# Antibody Fv variants against a phage gp6-like head-tail connector protein

A lone tryptophan marks the site on this phage gp6-like head-tail connector protein, where it shares a largely helical, nonpolar surface with leucine, methionine, proline and phenylalanine side chains. All structures and binding effects described here are computed, not measured.

Target sequence: MTAPVSLTEAKLFLRVEHEAEDGLIQTLIDAARARVEGEVGLCLTSTSPAPLRLAVMMLVMRAYERGDGEMSAAPVEGWIAPYRVVRL

Starting Fv: VH: EVQLVQSGAEVKKPGSSVKVSCKASGGSIIRDFFSWVRQAPGQGLEWMGVIFRILRIENYAQKFQGRVTITADESTSTAYMELSSLRSEDTAVYYCARSDLSTESLFSAAYWGQGTLVTVSS VL: NFMLTQPHSVSESPGKTVTISCTRSSGSIGINGFQWYQQRPGSAPTTVIYDDDKRFSGVPDRFSGSIDSSSNSASLTISGLKTEDEADYYCQSTDIKGFDVVFGGGTKLTVL

Folding the sequences together gives this model.
């Protein structure tokens, strides 16, 4: 298993020390991964470039703190753009 | 409020090593980028490297590759920079700097330590 | 691998406006953000501008940042100059793919 951001890593970043929200946080990780993969055109793993792994982490944080699950990649566009695969 | 307090000035001989500490207050040392930047007397700022512990990210400027190690200890909220094989050219003020990832800026240094003078002389 | 070029010094009178330039030698400036730092004599740097044009908390609005993609450069503009603005100013940019962080050589601002 080679997820770009693990549940443990996300919980440390969010300062969540309990298990009550593990299902929510894992869902946010999966959604953030899918969003960044869709924007960059590459599959993401634990060995993906650091800026892309950070983009996933930041999207999880934004969705968690806002409580609405929103997954816009706009805030991390500058981190994704250098890696984007052109599709035309 | 985030404060970064560095260890005191050091005088070193060529060929030795130095380890500078940077204690963070008002936040977790592992949740942001911690960078080291140096400034030789009368010169500009020079980036040395960075660590982000949660994702196990560490990266060093090519000039220092093989001579610098950046570490962090969450239990003491302290980052460290160790520079080996010291030369007179390594005489500089060494700064730690912390990002604030809540600004969504990847490489901006938001907070700076007071600096640590390291003097390398025979 | 790239360089950031700043003028060595600039000067201007109190109350006037000064602009400090920073030119990136290669790679698009529009993708790799710019930061500006202020360093007063004997002091550590402090952050003024991040991500091209965003002021760091507590920085007066007379400080502004901008970029110009056609010249591949960034600018720090300080209006209403005060004697306390006398300092060295450093630009900084990156190559995000390589985690390559570069500072400009610094610009000494004199307020006369």
């Amino acid at each position: 298993m080679t997820a770009p951001v693990s549940l443990t890593e996300a919980k440390l970043f969010l300062r969540v020390e309990h298990e009550a929200e593990d299902g929510l946080i894992q869902t946010l990780i999966d959604a953030a991964r899918a969003r960044v993969e869709g924007e960059v055109g590459l599959c993401l793993t634990s060995t993906s470039p650091a800026p892309l792994r950070l983009a996933v982490m930041m999207l999880v944080m934004r969705a968690y703190e806002r409580g609405d699950g929103e997954m816009s990649a706009a805030p991390v566009e500058g981190w994704i753009a250098p890696y984007r695969v052109v599709r035309l | 409020e985030v404060q970064l307090v560095q260890s005191g000035a050091e005088v070193k001989k060529p060929g030795s090593s130095v380890k500078v500490s940077c204690k963070a207050s008002g936040g977790s040392i592992i949740r942001d980028f911690f960078s080291w930047v140096r400034q030789a007397p009368g010169q500009g700022l020079e980036w040395m490297g960075v660590i982000f512990r949660i994702l196990r990210i560490e990266n060093y400027a090519q000039k220092f590759q093989g001579r610098v190690t950046i570490t962090a200890d969450e239990s003491t909220s302290t980052a460290y920079m160790e520079l080996s094989s010291l030369r007179s050219e390594d005489t500089a003020v060494y700064y730690c700097a912390r990002s604030d990832l809540s600004t969504e800026s990847l490489f901006s240094a938001a907070y700076w330590g007071q600096g640590t003078l390291v003097t390398v002389s025979s | 691998n790239f360089m950031l070029t700043q003028p060595h010094s600039v000067s201007e009178s109190p109350g006037k406006t000064v602009t400090i330039s920073c030119t990136r030698s290669s790679g698009s400036i529009g993708i790799n953000g710019f930061q500006w730092y202020q360093q007063r004599p004997g002091s550590a740097p402090t952050t003024v501008i991040y991500d091209d044009d965003k002021r760091f908390s507590g920085v007066p609005d007379r400080f502004s940042g901008s970029i110009d993609s056609s010249s591949n450069s960034a600018s720090l503009t300080i209006s209403g100059l005060k004697t306390e603005d006398e300092a060295d100013y450093y630009c900084q940019s990156t190559d995000i793919k390589g985690f390559d962080v570069v500072f400009g050589g610094g610009t000494k601002l004199t307020v006369l």

Binder residues carry H: for the heavy chain or L: for the light chain, and target residues have no prefix. Numbering is sequential along each chain, not by an antibody scheme. In the starting model, CDR-H2 lies across E9, F13, R53 and L54, CDR-H3 reaches F13, M58 and W79, and CDR-L3 covers P51 and P82. Each design is compared with its parent, the best one so far.

1. In the prediction, H:D32->Y appears to boost binding, and this design becomes the parent. Neither side chain at this CDR-H1 position holds a contact with the target. Elsewhere, H:T103 gains M58 and P75 and H:L106 gains M58, while H:L55 leaves E9, H:I57 leaves L54 and H:E104 leaves M58. The benefit is presumably indirect, perhaps through how the neighbouring loops sit.

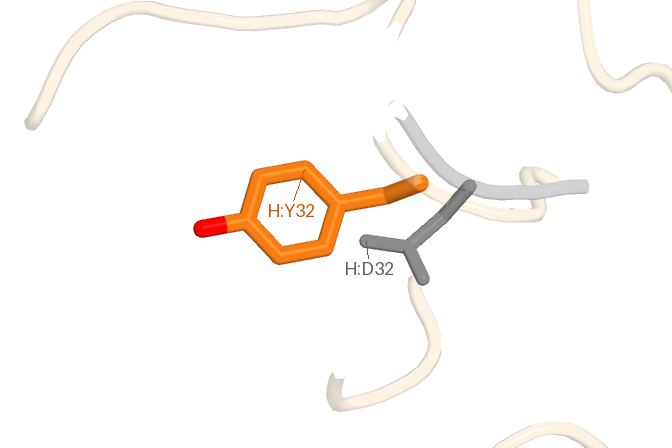
H:D32->Y, with the old side chain gray and the new one orange; target residues, blue in close-ups, are too distant to appear here. Each close-up shows one of several predicted models, with close polar atoms joined by dashes; the text follows the consensus of the predictions, so the two can differ.

2. Predicted binding after H:F107->L is reduced, so the parent stays. The CDR-H3 phenylalanine rests against W79, whereas leucine finds no lasting partner. H:T103 also loses M58 and P75, and H:F52 loses L54. The smaller aliphatic side chain probably cannot replace a ring against the indole.

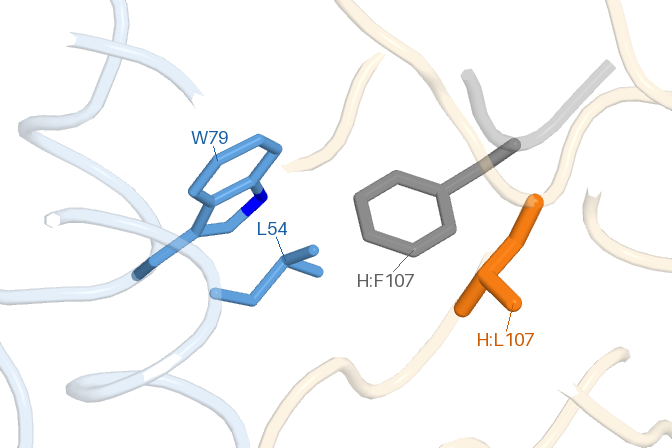
H:F107->L beside target L54 and W79.

3. Carrying H:L101->M, the binder is expected to attach less firmly, and the substitution is dropped. Both side chains meet F13 from CDR-H3, but H:F107 comes off W79 while H:I57 regains L54. Branched leucine may brace the loop better than flexible methionine does.

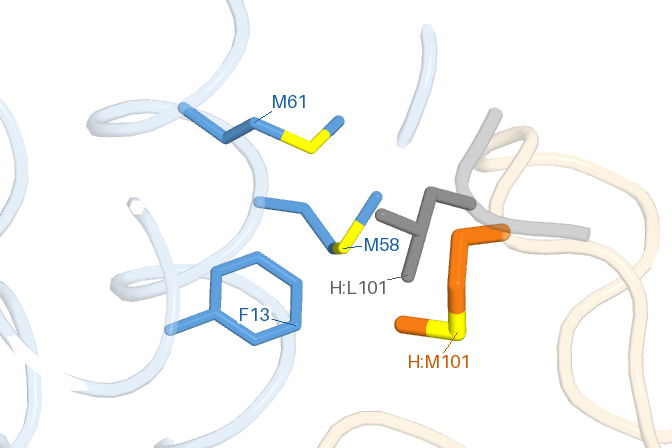
H:L101->M with target F13, M58 and M61.

4. With H:L55->F introduced, computed affinity falls sharply, and leucine is kept. In CDR-H2, that leucine lies against L54 and M57 and makes a backbone hydrogen bond to R53. Phenylalanine preserves all this and adds V5, E9 and F13, but H:T103 loses P75 and L:F99 loses L54. The ring may be too bulky here, shifting the rest of the Fv even as it touches more residues.

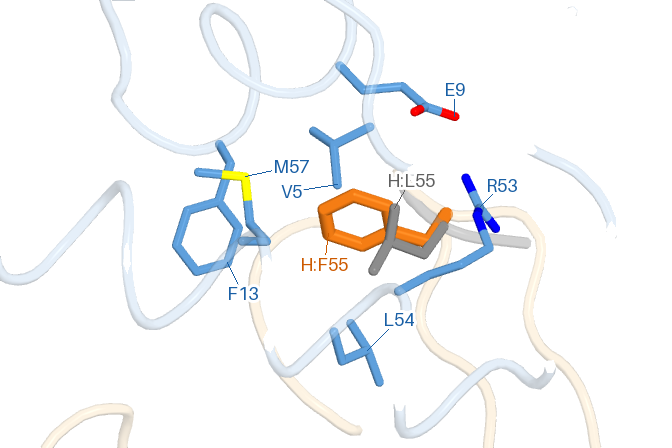
H:L55->F among target V5, E9, F13, R53, L54 and M57.

5. As a result of H:L101->Y, predicted affinity declines, and the parent stands. Tyrosine keeps leucine's contact with F13, extends to M61 and hydrogen-bonds to E65, while H:T103 slips off P75. The new polar bond apparently does not repay the cost of accommodating a ring.

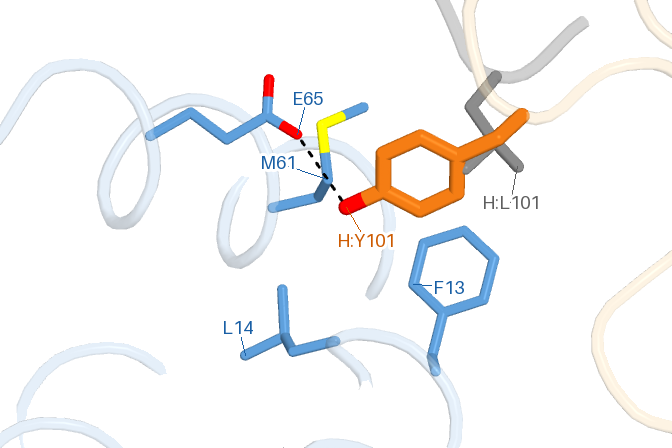
H:L101->Y with target F13, L14, M61 and E65.

6. In the model, H:L101->F appears to compromise binding and is set aside. The ring adds M58 to the existing F13 contact, and H:I57 gains L54, but H:T103 loses M58 and P75 and H:F107 loses W79. Since both aromatics fall short, size or shape seems a likelier problem than tyrosine's hydroxyl.

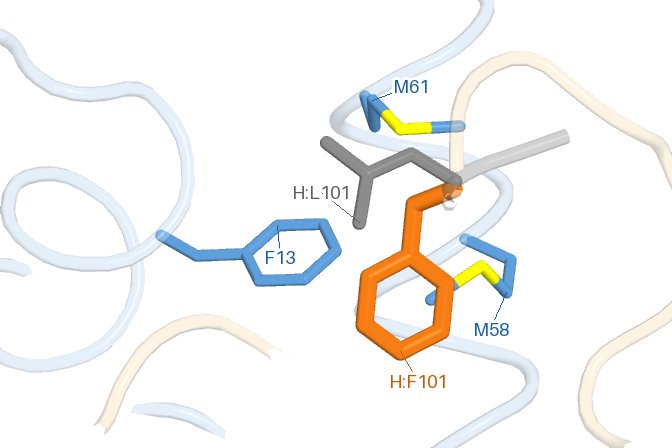
H:L101->F with target F13, M58 and M61.

7. Computed binding after H:F107->M is weaker, so phenylalanine remains. Methionine gives up W79 and settles on nothing else. H:L106 loses L54 and H:T103 loses P75, although H:L55 recovers E9. Together with the leucine design, this suggests that hydrophobicity alone is insufficient and the flat aromatic face matters.

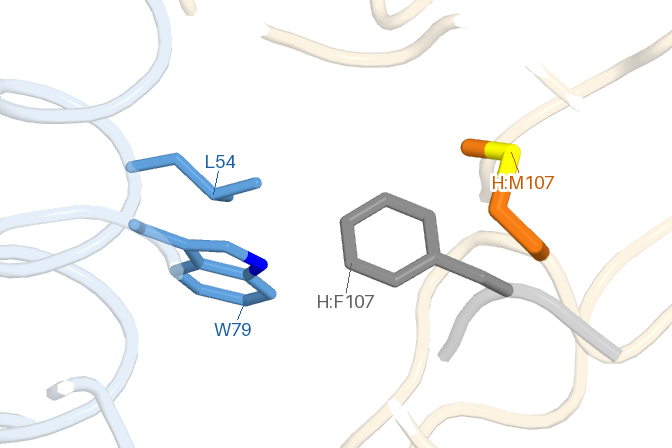
H:F107->M beside target L54 and W79.

8. Carrying L:I96->W, the binder is predicted to hold the target less firmly, and the parent is retained. The CDR-L3 isoleucine touches P51 and W79; tryptophan keeps both, adding G78 and a backbone hydrogen bond to Y83. The heavy chain picks up contacts with E9 and L54, and P75 passes from H:T103 to H:E104, but H:F107 loses W79. The large indole may disturb how the two chains share the surface around W79.

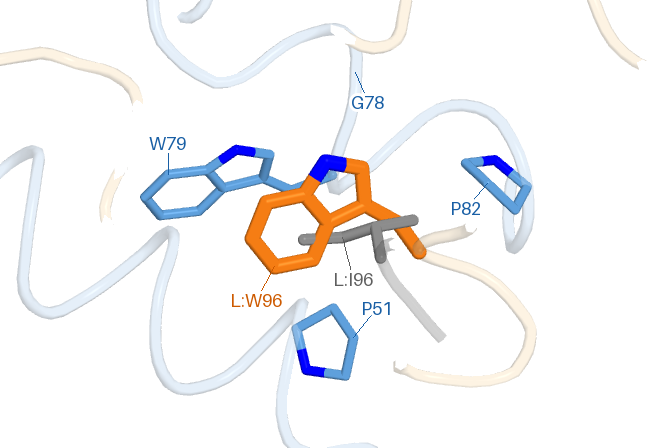
L:I96->W with target P51, G78, W79 and P82.

9. With H:T103->P introduced, modelled affinity holds about steady, and the substitution is not carried forward. Threonine touches M58 and P75 from CDR-H3, and proline adds R62 and W79. The loop seems to tolerate a rigid ring here, though the wider contact brings no clear advantage.

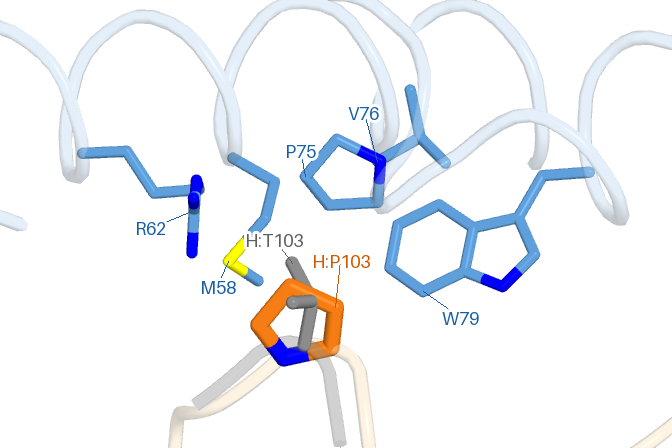
H:T103->P among target M58, R62, P75, V76 and W79.

10. As a result of H:R56->G, little predicted affinity is gained or lost, and arginine stays. This CDR-H2 side chain forms a salt bridge with E9 but also lies near the positively charged R53. Glycine removes both interactions, so attraction and repulsion may roughly cancel.

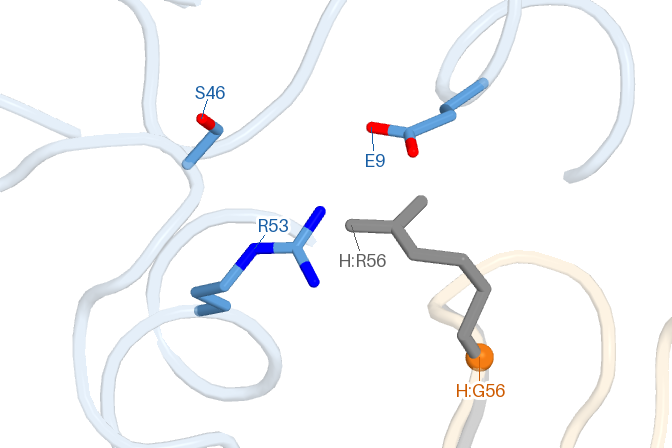
H:R56->G with target E9, S46 and R53.

11. By the calculation, L:D52->N appears to boost binding, giving a new parent that also retains H:Y32. The substitution removes a negative charge from CDR-L2. Neither residue engages the target consistently and the other contacts are unchanged, so the interface does not explain the gain.

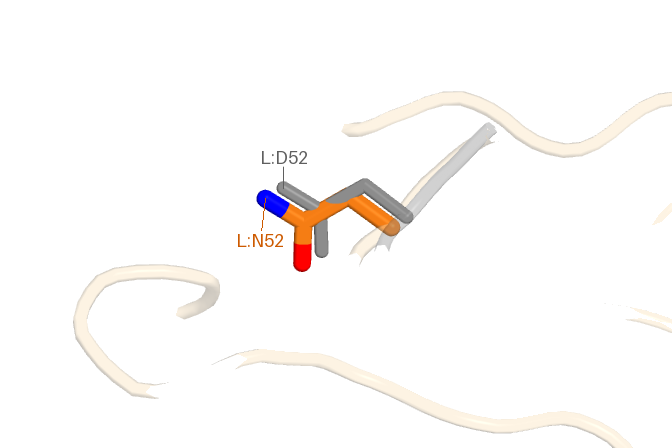
L:D52->N, with no target residue near enough to draw.

12. Predicted binding after H:A109->P is reduced, and alanine is kept. Neither residue has a stable target contact, yet H:T103 loses P75 and H:F107 loses L54, which it touches in this parent. H:L55 gains E9, and L:K97 gains P82 and a backbone hydrogen bond to Y83. Proline's restricted backbone may reshape CDR-H3 unfavorably.

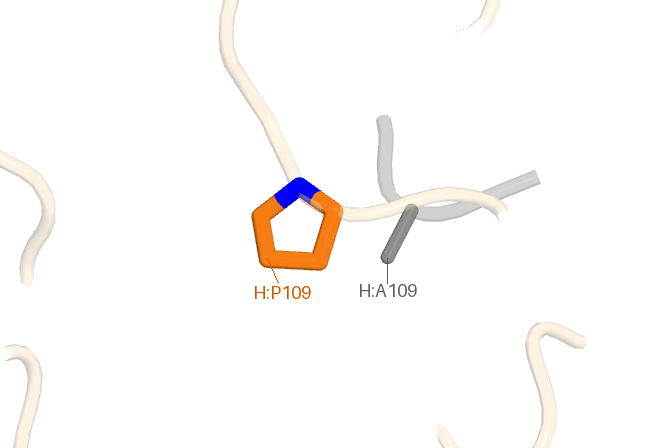
H:A109->P, with no target residue within drawing range.

13. Carrying H:R56->G, now alongside L:N52, the binder is expected to attach about as firmly as the parent, which stays. Again the E9 salt bridge and the close approach to R53 disappear together, consistent with little net contribution from the arginine.

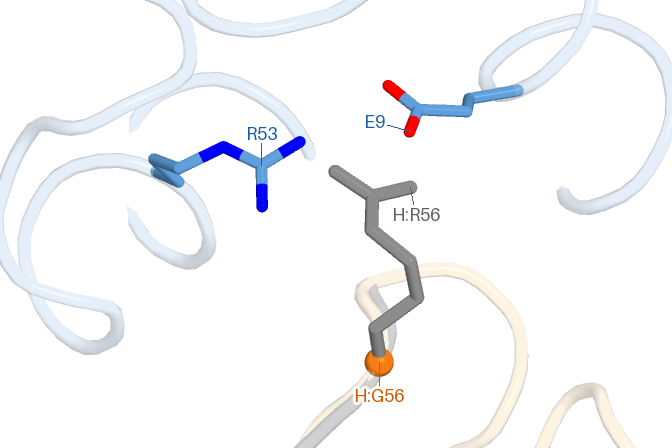
H:R56->G beside target E9 and R53.

14. With H:T103->S introduced, computed affinity falls, so threonine is retained. In this parent it lies against M58 and P75 and hydrogen-bonds to R62; serine sustains none of these. H:L106 loses M58 and H:F107 loses L54 and W79, while H:L55, H:I57 and H:E104 pick up E9, L54 and P75, respectively. Since proline is tolerated, the position may need some nonpolar bulk or conformational restraint.

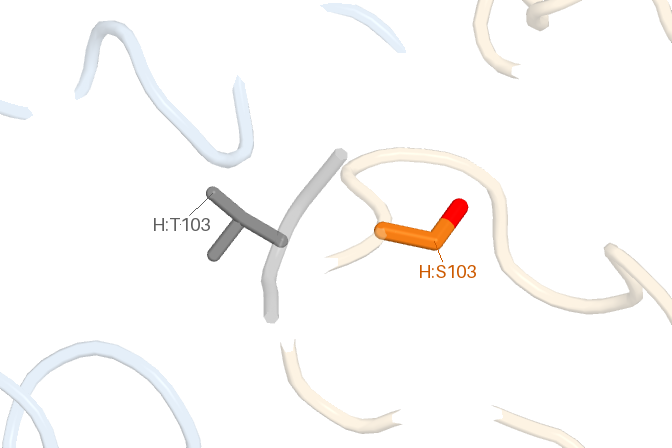
H:T103->S, with the old binder laid onto the new pose and no target residue close enough to show.

15. As a result of H:F33->L and H:F34->I together, predicted affinity is gained, and both CDR-H1 substitutions enter the parent. H:F33 rests on L54, which leucine only grazes, and H:34 has no persistent target contact before or after. H:I57 and H:L101 now reach L54 and H:L55 reaches E9, while H:T103 leaves M58 and P75 and H:L106 leaves M58. Smaller side chains may let neighbouring loops close around L54, but neither substitution can be credited alone.

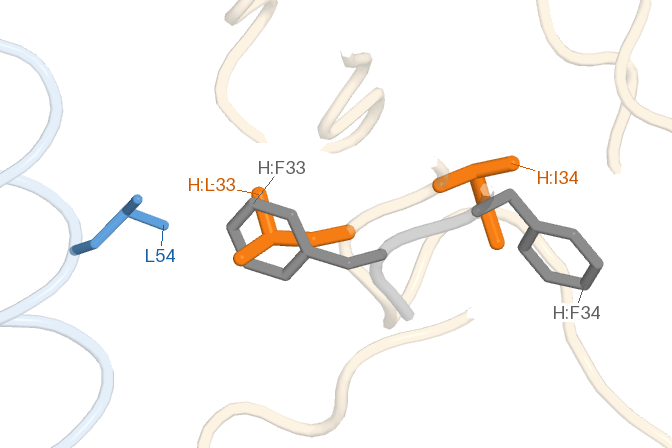
H:F33->L and H:F34->I with target L54.

16. In the prediction, H:L101->D appears to compromise binding severely, and the parent stands. Leucine contacts F13 and L54, whereas aspartate merely brushes M61. H:L55 loses its packing against E9 and R53, and H:I57 leaves L54. A salt bridge from H:E104 to R62 and renewed CDR-H3 contacts with M58 and W79 do not compensate. A short, charged side chain is probably costly on this nonpolar patch.

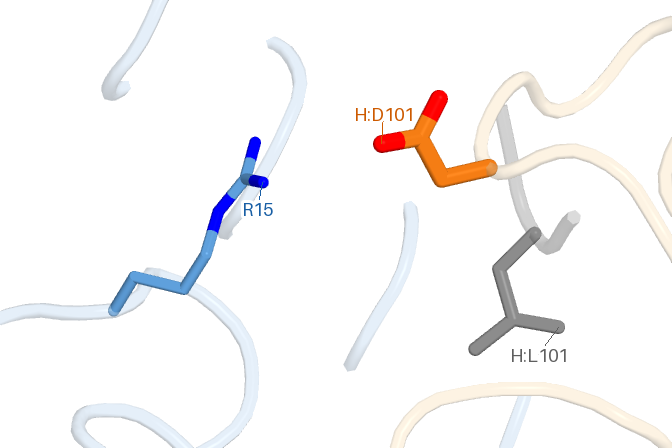
H:L101->D, with the old binder laid onto the new pose and target R15 shown.

The best design is design 15, which combines H:D32->Y, H:F33->L, H:F34->I and L:D52->N. It is predicted to bind far better than the start, and its interface is modelled with confidence.

Final Fv: VH: EVQLVQSGAEVKKPGSSVKVSCKASGGSIIRYLISWVRQAPGQGLEWMGVIFRILRIENYAQKFQGRVTITADESTSTAYMELSSLRSEDTAVYYCARSDLSTESLFSAAYWGQGTLVTVSS VL: NFMLTQPHSVSESPGKTVTISCTRSSGSIGINGFQWYQQRPGSAPTTVIYDNDKRFSGVPDRFSGSIDSSSNSASLTISGLKTEDEADYYCQSTDIKGFDVVFGGGTKLTVL

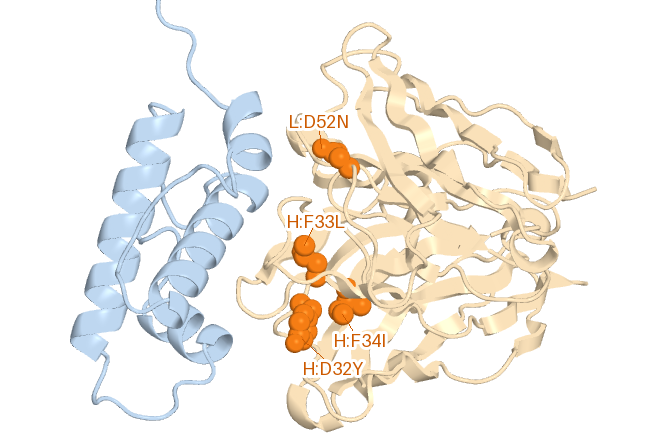
The whole final complex, with the target pale blue, the binder pale orange and the side chains that differ from the start as orange spheres.

The predictions favor closely fitted nonpolar side chains over F13, P51, L54 and W79. In the final model, H:F52, H:I54 and H:L101 surround F13, H:L55 meets M57 and R53, and H:I57, H:L106 and L:F99 help cover L54. H:L106 and L:I96 share P51 and W79. Among the polar contacts, H:R31 and L:N32 hydrogen-bond to the target backbone, while the H:R56 salt bridge appears dispensable.

Of the residues tried, the models prefer leucine at H:55 and H:101, isoleucine at L:96, threonine or proline at H:103, and phenylalanine at H:107, although the last two positions lack steady target contacts in the final complex. Largely away from direct contact, they favor H:Y32, the H:L33 and H:I34 pair, and L:N52. They disfavor aspartate or methionine at H:101, serine at H:103, proline at H:109, and aromatic rings at H:55, H:101 or L:96, even where a ring touches more of the target.